# A nanobody against the competence protein ComEA

A lone histidine sat in the middle of the site on ComEA, a bacterial competence protein, with charged helical residues on one side and a glycine-rich loop on the other. All structures here were predicted, and every outcome was computed from them rather than measured.

Target sequence: MSAFYRISLGIPLSLSEESREGLMAVPGIGPRLADNIIEERNRRGGLMTVKDLEHVKGVGPNFLRDIRPYFGE

Starting nanobody: QVQLAETGGGLVQPGGARTLSCAASESISSIHVMGWYRQAPGKPRELVAEITSSDSTKYGDSLKGRFTISRDNAANTVNLQMNNLAPEDTALYYCNARQYYGDEAYDYWGQGTQVTVSS

Modelled complex:
């Protein structure tokens, strides 16, 4: 089931499991940010929560608030 | 705007321990990310550790397990506990704060504190 379809149904995405393309389904997450998120996830051994996105440059408080509803955390 | 002051540097024996402290001019609870970087002569500056306002931590790739970052809200400092120090840890250690005003990120730096591990 694609991330676009899951979002349309209100099904949360998983930061720890979502693909690059799935992350990009979230409004405001482009290719570079998706790559940076995956890099941070890999650094953490594959386990990542939404608060860990604060380490990613460009993810400020406003952006984090806007994207948080797309994830089940 | 955010002013940072590092303390705790100095000469340390190999295998020794040391705590660096970074005092901030604003409440550390309102600063998005604070951390420590280091730079040895002739090398690029590298991340040592950072901690977010939500207490999420991140460490440099080569430092796992020896260094711990924490916040002390009562003292309004961000602290770096360094254990089992080796000569390769000799560097100028800088405190950094990344703060957002709206969507724009701003980085602030201290003047640095020298840690020297005798060979």
């Amino acid at each position: 089931m694609s991330a676009f379809y899951r979002i349309s149904l209100g099904i949360p995405l998983s930061l720890s499991e979502e693909s690059r393309e799935g992350l990009m389904a979230v409004p405001g997450i482009g290719p570079r940010l998706a790559d940076n998120i995956i890099e941070e996830r890999n650094r953490r051994g594959g386990l990542m929560t939404v608060k860990d996105l604060e380490h990613v440059k460009g993810v400020g408080p406003n952006f984090l608030r806007d994207i948080r509803p797309y994830f089940g955390e | 705007q955010v002013q940072l002051a590092e303390t705790g540097g100095g000469l340390v024996q190999p295998g020794g321990a040391r705590t660096l402290s970074c005092a901030a001019s604003e409440s550390i609870s309102s600063i998005h990310v604070m951390g420590w970087y280091r730079q040895a002569p002739g090398k690029p500056r590298e991340l040592v550790a950072e901690i977010t306002s939500s207490d999420s931590t991140k460490y440099g790739d080569s430092l796992k397990g020896r260094f711990t970052i924490s916040r002390d809200n009562a003292a309004n400092t961000v602290n770096l506990q360094m254990n089992n120090l080796a000569p390769e840890d000799t560097a100028l250690y800088y405190c950094n704060a990344r703060q957002y005003y709206g969507d724009e990120a701003y980085d602030y730096w201290g003047q640095g504190t020298q840690v020297t591990v005798s060979s």

Residues were numbered sequentially along each chain, without an antibody scheme. At the start, CDR2 gathered around that histidine, target H55, and its neighbour E54, while CDR1 and CDR3 reached the target's V56–G60 loop and P61.

## Trial 1: K58T and Y59F

Together, K58T and Y59F in CDR2 were predicted to improve binding and became part of the template, the running best design. K58 had formed a salt bridge with target E40 but lay near the positive R43. Threonine hydrogen-bonded to E40 and still touched H55, plausibly easing repulsion. Position 59 only grazed target R43 either way, and neither mutation was tested alone.

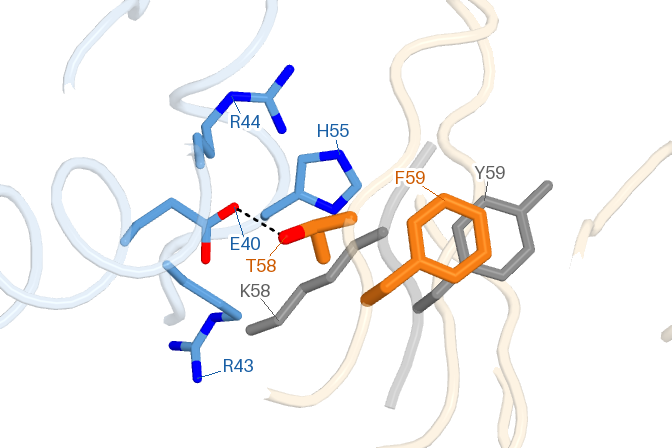
K58T and Y59F, with old side chains in gray, new ones in orange, and target E40, R43, R44 and H55 in blue. The close-ups each come from a single predicted structure, whose polar contacts are dashed; the text follows the consensus of the predictions, so the two can differ.

## Trial 2: H32N

Predicted affinity fell sharply with H32N in CDR1, so the template stayed. The histidine had rested against target P61, which asparagine hardly reached, and binder Y100 lost its packing against target G58. In this template, a ring seemed to suit the proline better than a small amide did.

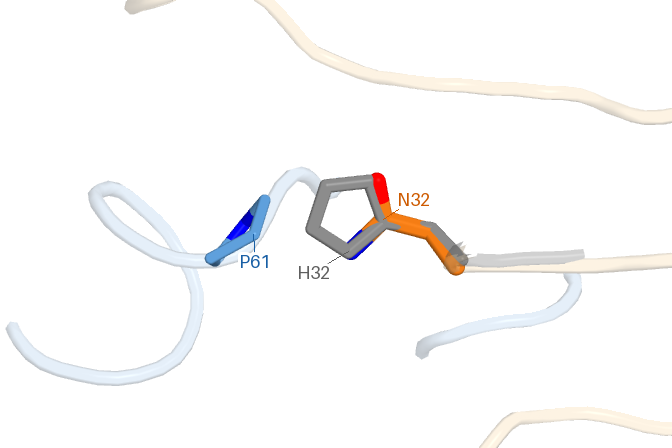
H32N beside target P61.

## Trial 3: H32Q

H32Q greatly underperformed the template in silico and was dropped. The variant could not be placed reliably on the target, leaving its contacts unknown. A longer amide apparently did not replace the ring against target P61 either.

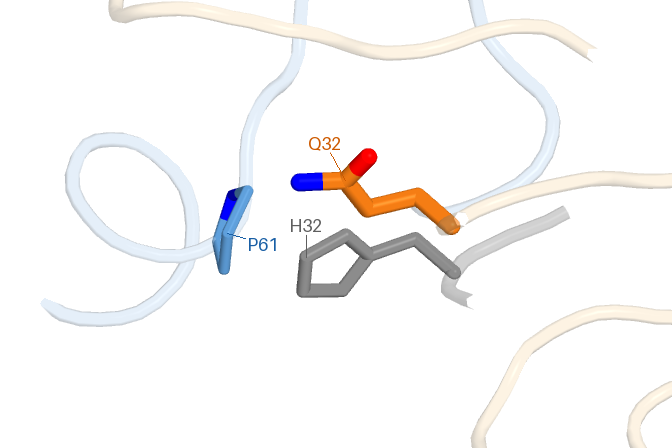
H32Q with target P61.

## Trial 4: I51P and G102S

I51P in CDR2 and G102S in CDR3 were predicted to destabilize the complex severely and were discarded. The original residues had only brushed target H55 and N62, respectively, and no dependable pose emerged. Adding proline or removing glycine restricts the backbone, so either could have altered a loop.

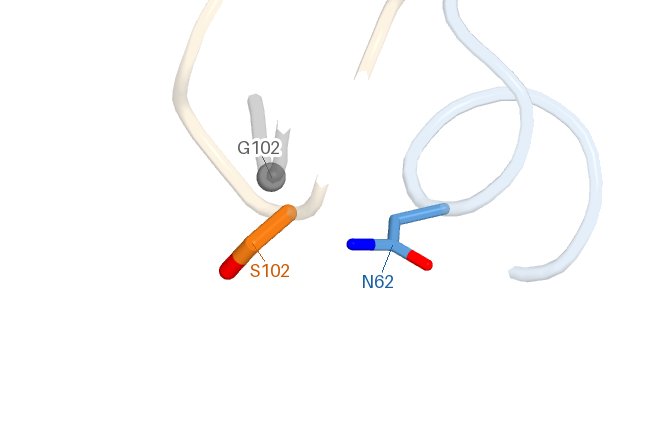
G102S near target N62, with the variant laid onto the template's pose.

## Trial 5: T58Y, D103Q and E104D

The modelled interface deteriorated with T58Y in CDR2 plus D103Q and E104D in CDR3, and the template was retained. Tyrosine traded threonine's contacts with target E40 and H55 for packing against R43 and R44 and a hydrogen bond to the R43 backbone. Q103 lost aspartate's hydrogen bond to target N62, while position 104 had no lasting contact in either form. Binder E50 gained a salt bridge to target R43, but binder D107 lost its bridge to K57. The CDR3 losses may have outweighed the gains.

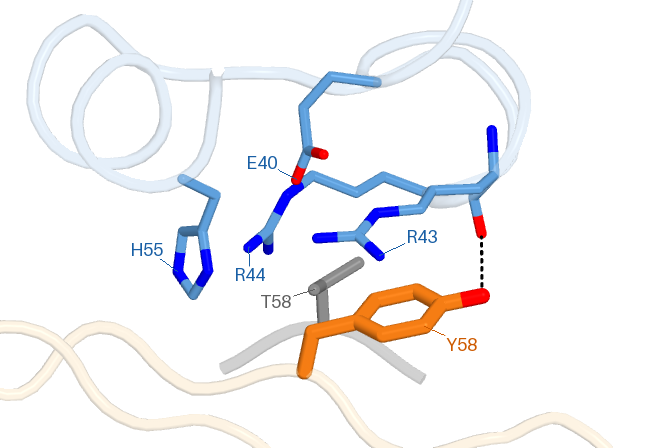
T58Y among target E40, R43, R44 and H55.

## Trial 6: H32N, T58Y and D103Q

The combination of H32N, T58Y and D103Q outperformed the template in silico and replaced it. Y58 again lay against target R43 and R44, and binder E50 again paired with R43. N32 only skimmed target G60 and P61, Q103 left N62 for faint contact with R32, L33, K57 and G58, and binder R98 let go of H55 and K57.

H32N had fared very poorly alone, and the other mutations had fared poorly alongside E104D. Their effects appeared to depend on context, though the contacts did not explain the reversal.

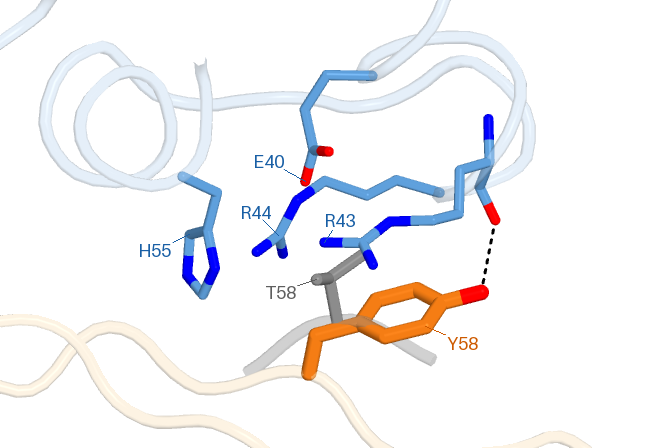
T58Y with target E40, R43, R44 and H55 around it.

## Trial 7: Y106E

Y106E in CDR3 was predicted to impair binding and was not kept. Neither side chain touched the target consistently, so the contacts offered no explanation.

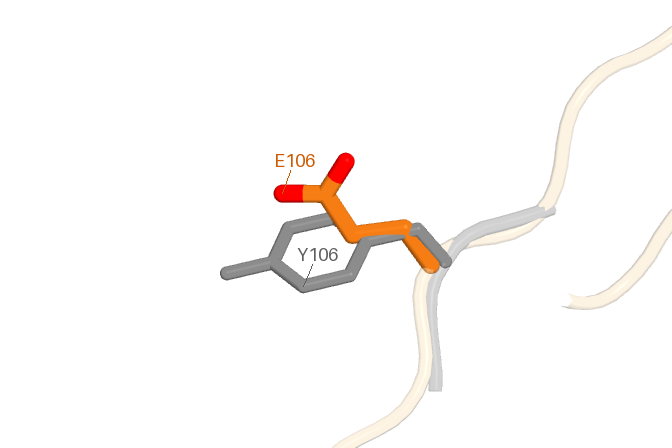
Y106E, with no target residue close enough to draw.

## Trial 8: S53L

Predicted affinity rose with S53L in CDR2, which joined the template. Serine had scarcely reached target E54 and P61, whereas leucine packed against P61. With no other contact changes, the likely benefit was a nonpolar side chain covering the proline ring.

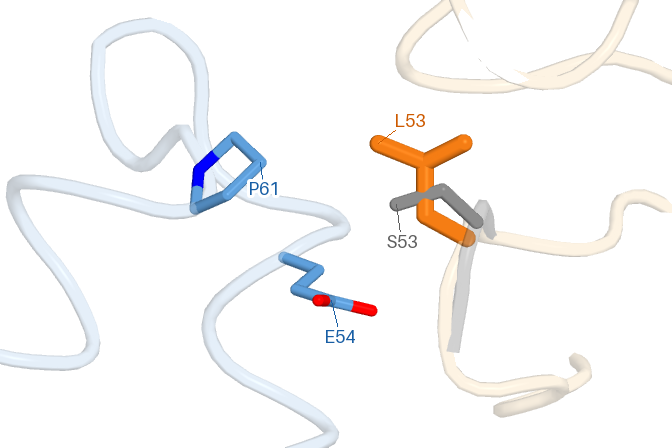
S53L beside target E54 and P61.

## Trial 9: S54F, Y58Q and Y100F

S54F and Y58Q in CDR2, with Y100F in CDR3, lowered predicted affinity steeply and were rejected. No reliable pose was found. In the template, binder S54 had hydrogen-bonded to target E54, Y58 had covered R43 and R44, and Y100 had bonded to the backbone of E54 and H55. Each mutation removed a hydroxyl, and any could have contributed.

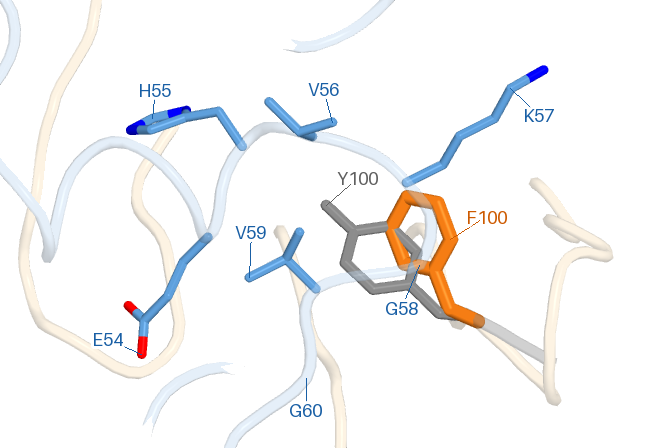
Y100F, overlaid on the template's pose, with target residues E54 through G60.

## Trial 10: L53F, Y100F and G102L

With L53F, Y100F and G102L, the modelled interface deteriorated greatly, leaving the template unchanged. F53 kept contact with target P61 and added E54, while position 102 still only grazed G58. F100 lay against target H55, V56 and K57 but lost tyrosine's hydrogen bonds and its packing against G58 and V59. CDR2 also shed hydrogen bonds to target R44, D52 and E54. The missing hydroxyl was a plausible cause, although it was not isolated.

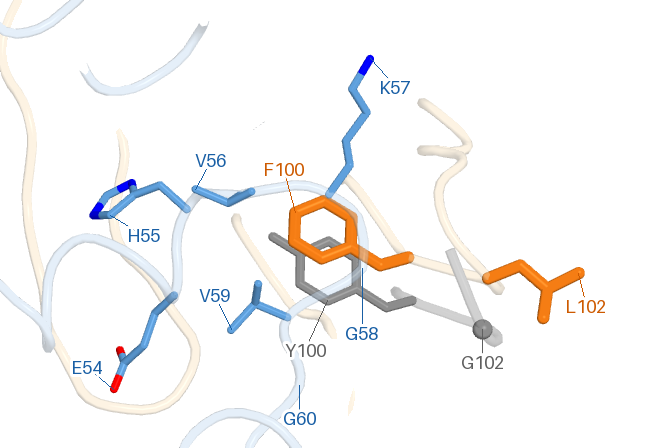
Y100F and G102L alongside target residues E54 through G60.

## Trial 11: D55N, Y58W and Y100R

D55N, Y58W and Y100R were predicted to impair binding severely and were set aside. Binder D55 in CDR2 had made only glancing contact with target K51, but both tyrosines had been closely engaged. Their replacement seemed the likelier problem, though the variant's placement was too uncertain to tell.

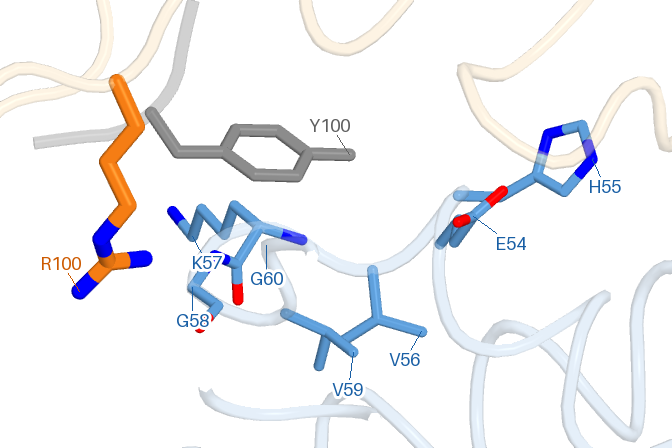
Y100R, superimposed on the template's pose, with target residues E54 through G60.

## Trial 12: V33M

V33M in CDR1 underperformed by a wide margin in silico and was not adopted. Valine had lightly touched target E54 and H55, and methionine packed against H55. That added contact did not explain the loss, although a longer side chain may have crowded a histidine already surrounded by CDR2.

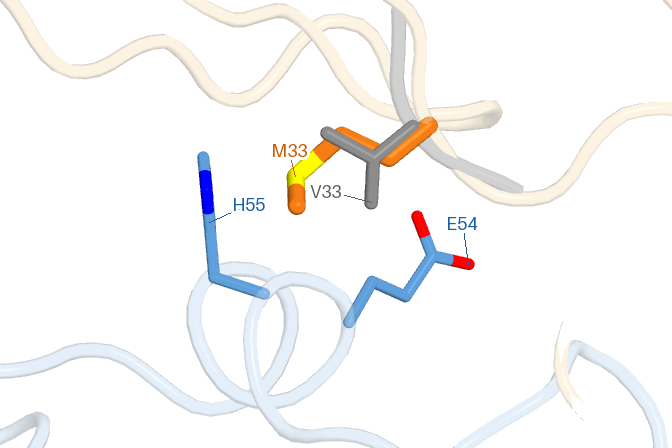
V33M next to target E54 and H55.

## Trial 13: G102N

G102N was predicted to destabilize the complex strongly, so glycine stayed. It had only skimmed target G58, and asparagine found no stable partner. Despite some new packing elsewhere, hydrogen bonds disappeared from binder S56, T57 and Y100 to target D52, R44 and E54, respectively. Glycine may have allowed a CDR3 shape that seated the wider interface.

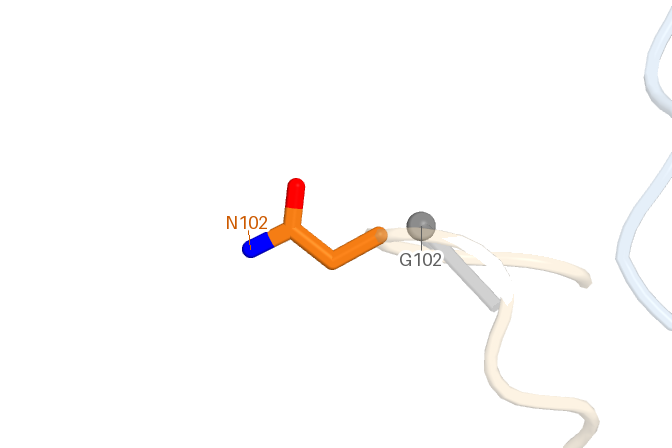
G102N, with no target residue near enough to be shown.

## Trial 14: Y58G and Q103R

Predicted affinity dropped far below the template's with Y58G and Q103R, and neither was kept. The model settled on no trustworthy pose. Glycine removed the ring that had covered target R43 and R44, while arginine may have been repelled by target R32 and K57, which Q103 had bordered.

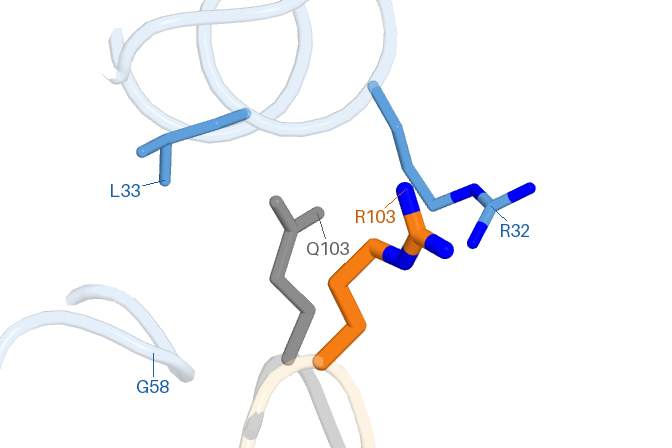
Q103R, laid onto the template's pose, with target R32, L33 and G58.

## Trial 15: V33D and Y58F

V33D with Y58F heavily underperformed in silico and was discarded. Its binding geometry was uncertain. Aspartate would have put negative charge near target E54, and phenylalanine lacked the hydroxyl for bonding to the target's R43 backbone. Either could have been costly.

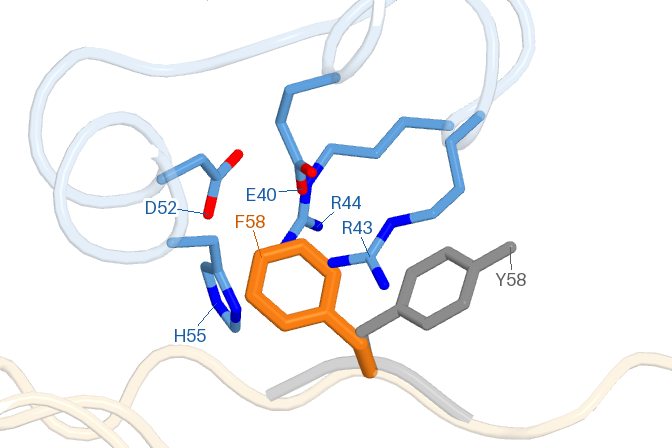
Y58F, overlaid on the template's pose, with target E40, R43, R44, D52 and H55.

## Trial 16: E50W, S56T and Y58Q

The CDR2 mutations E50W, S56T and Y58Q were predicted to impair binding greatly, and the template stood. Binder E50 had linked target R43 and H55, S56 had hydrogen-bonded to D52 and H55, and Y58 had engaged R43 and R44. No credible pose remained, perhaps because this network could not absorb the lost charge and altered shapes.

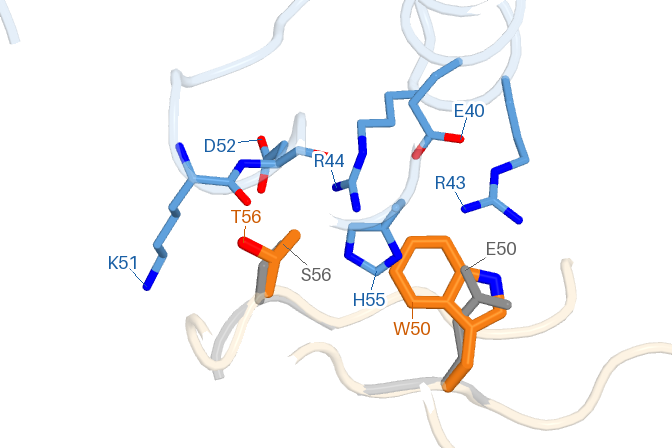
E50W and S56T, placed on the template's pose, with target E40, R43, R44, K51, D52 and H55.

## Trial 17: Y58V, G102D and Q103E

A large fall in predicted affinity followed Y58V, G102D and Q103E, which went no further. The new contacts could not be assigned with confidence. Losing the ring against target R43 and R44, or the flexible glycine near G58, may have mattered, as may the added negative charge.

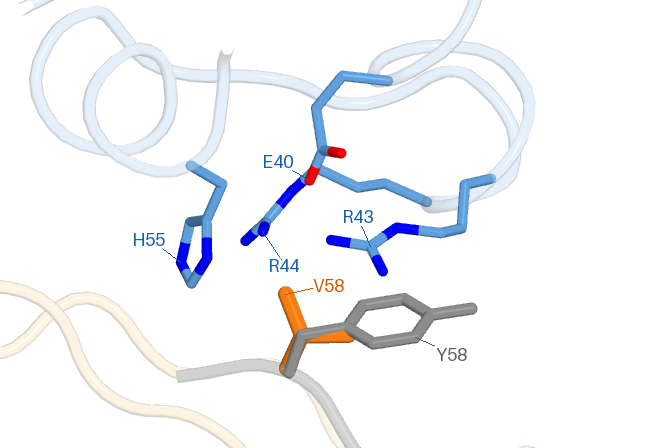
Y58V among target E40, R43, R44 and H55.

## Trial 18: S54E and G102E

The modelled interface deteriorated sharply with S54E and G102E, and both were rejected. The binder's new glutamate at 54 touched target E54 without serine's hydrogen bonds, while the one at 102 made no lasting contact. The same bonds lost with G102N vanished again, and binder E50 came near the like-charged target E40. Both repulsion and a changed loop shape were plausible.

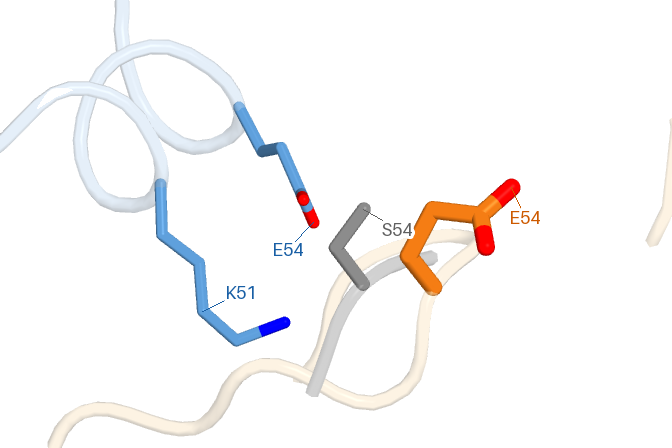
Binder mutation S54E beside target K51 and E54.

## Trial 19: S54K

S54K alone was predicted to destabilize the complex greatly and was not carried forward. Lysine might have paired with target E54, yet no reliable pose emerged. The position probably needed serine's small size and short hydrogen bonds, and target K51 may also have repelled the new charge.

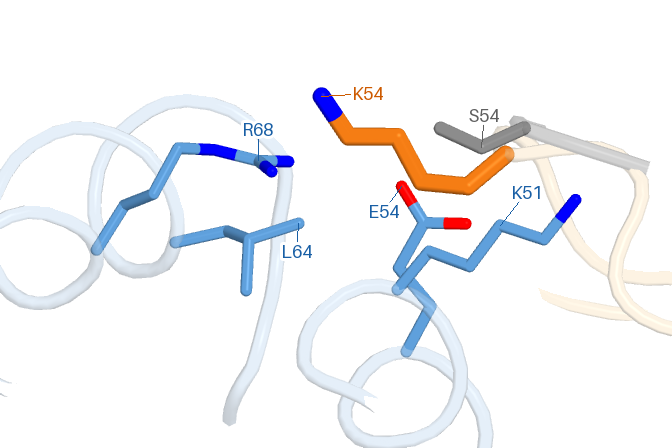
S54K, laid onto the template's pose, with target K51, E54, L64 and R68.

## The final design

The best design was the template from trial 8, which far outperformed the starting nanobody in silico and had a confidently predicted interface. Relative to the start, it carried H32N, S53L, K58Y, Y59F and D103Q.

Final sequence: QVQLAETGGGLVQPGGARTLSCAASESISSINVMGWYRQAPGKPRELVAEITLSDSTYFGDSLKGRFTISRDNAANTVNLQMNNLAPEDTALYYCNARQYYGQEAYDYWGQGTQVTVSS

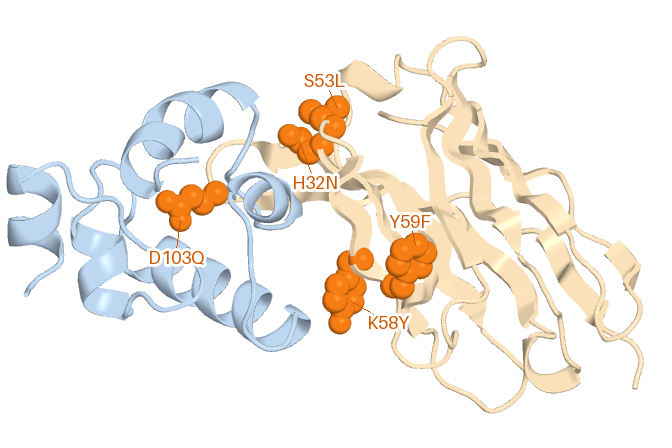
The whole final complex, with the target in pale blue, the binder in pale orange, and side chains that differ from the start as orange spheres.

## What this target wants from a binder

The predictions favored a compact polar network in CDR2 around target H55. Binder E50 supplied an acid for R43 and H55, the small hydroxyl residues T52, S54 and S56 bonded to the D52, E54 and H55 patch, and the T57 backbone held R44. Beside this network, they favored leucine at binder position 53 against target P61 and, in combination with N32 and Q103, tyrosine at 58 against R43 and R44.

In CDR3, the favored arrangement had tyrosine at 100, packed along target V56 to V59 and bonded to the backbone of E54 and H55, with glycine at 102 and a small A105 against target K57.

The predictions argued against long charged residues at binder position 54, extra bulk at 33, glutamate at 106 and replacement of G102, even though the last three positions made little or no contact. Every replacement of E50, S56, Y58 or Y100 also accompanied a large predicted loss, but always alongside other mutations, so their individual costs remained uncertain.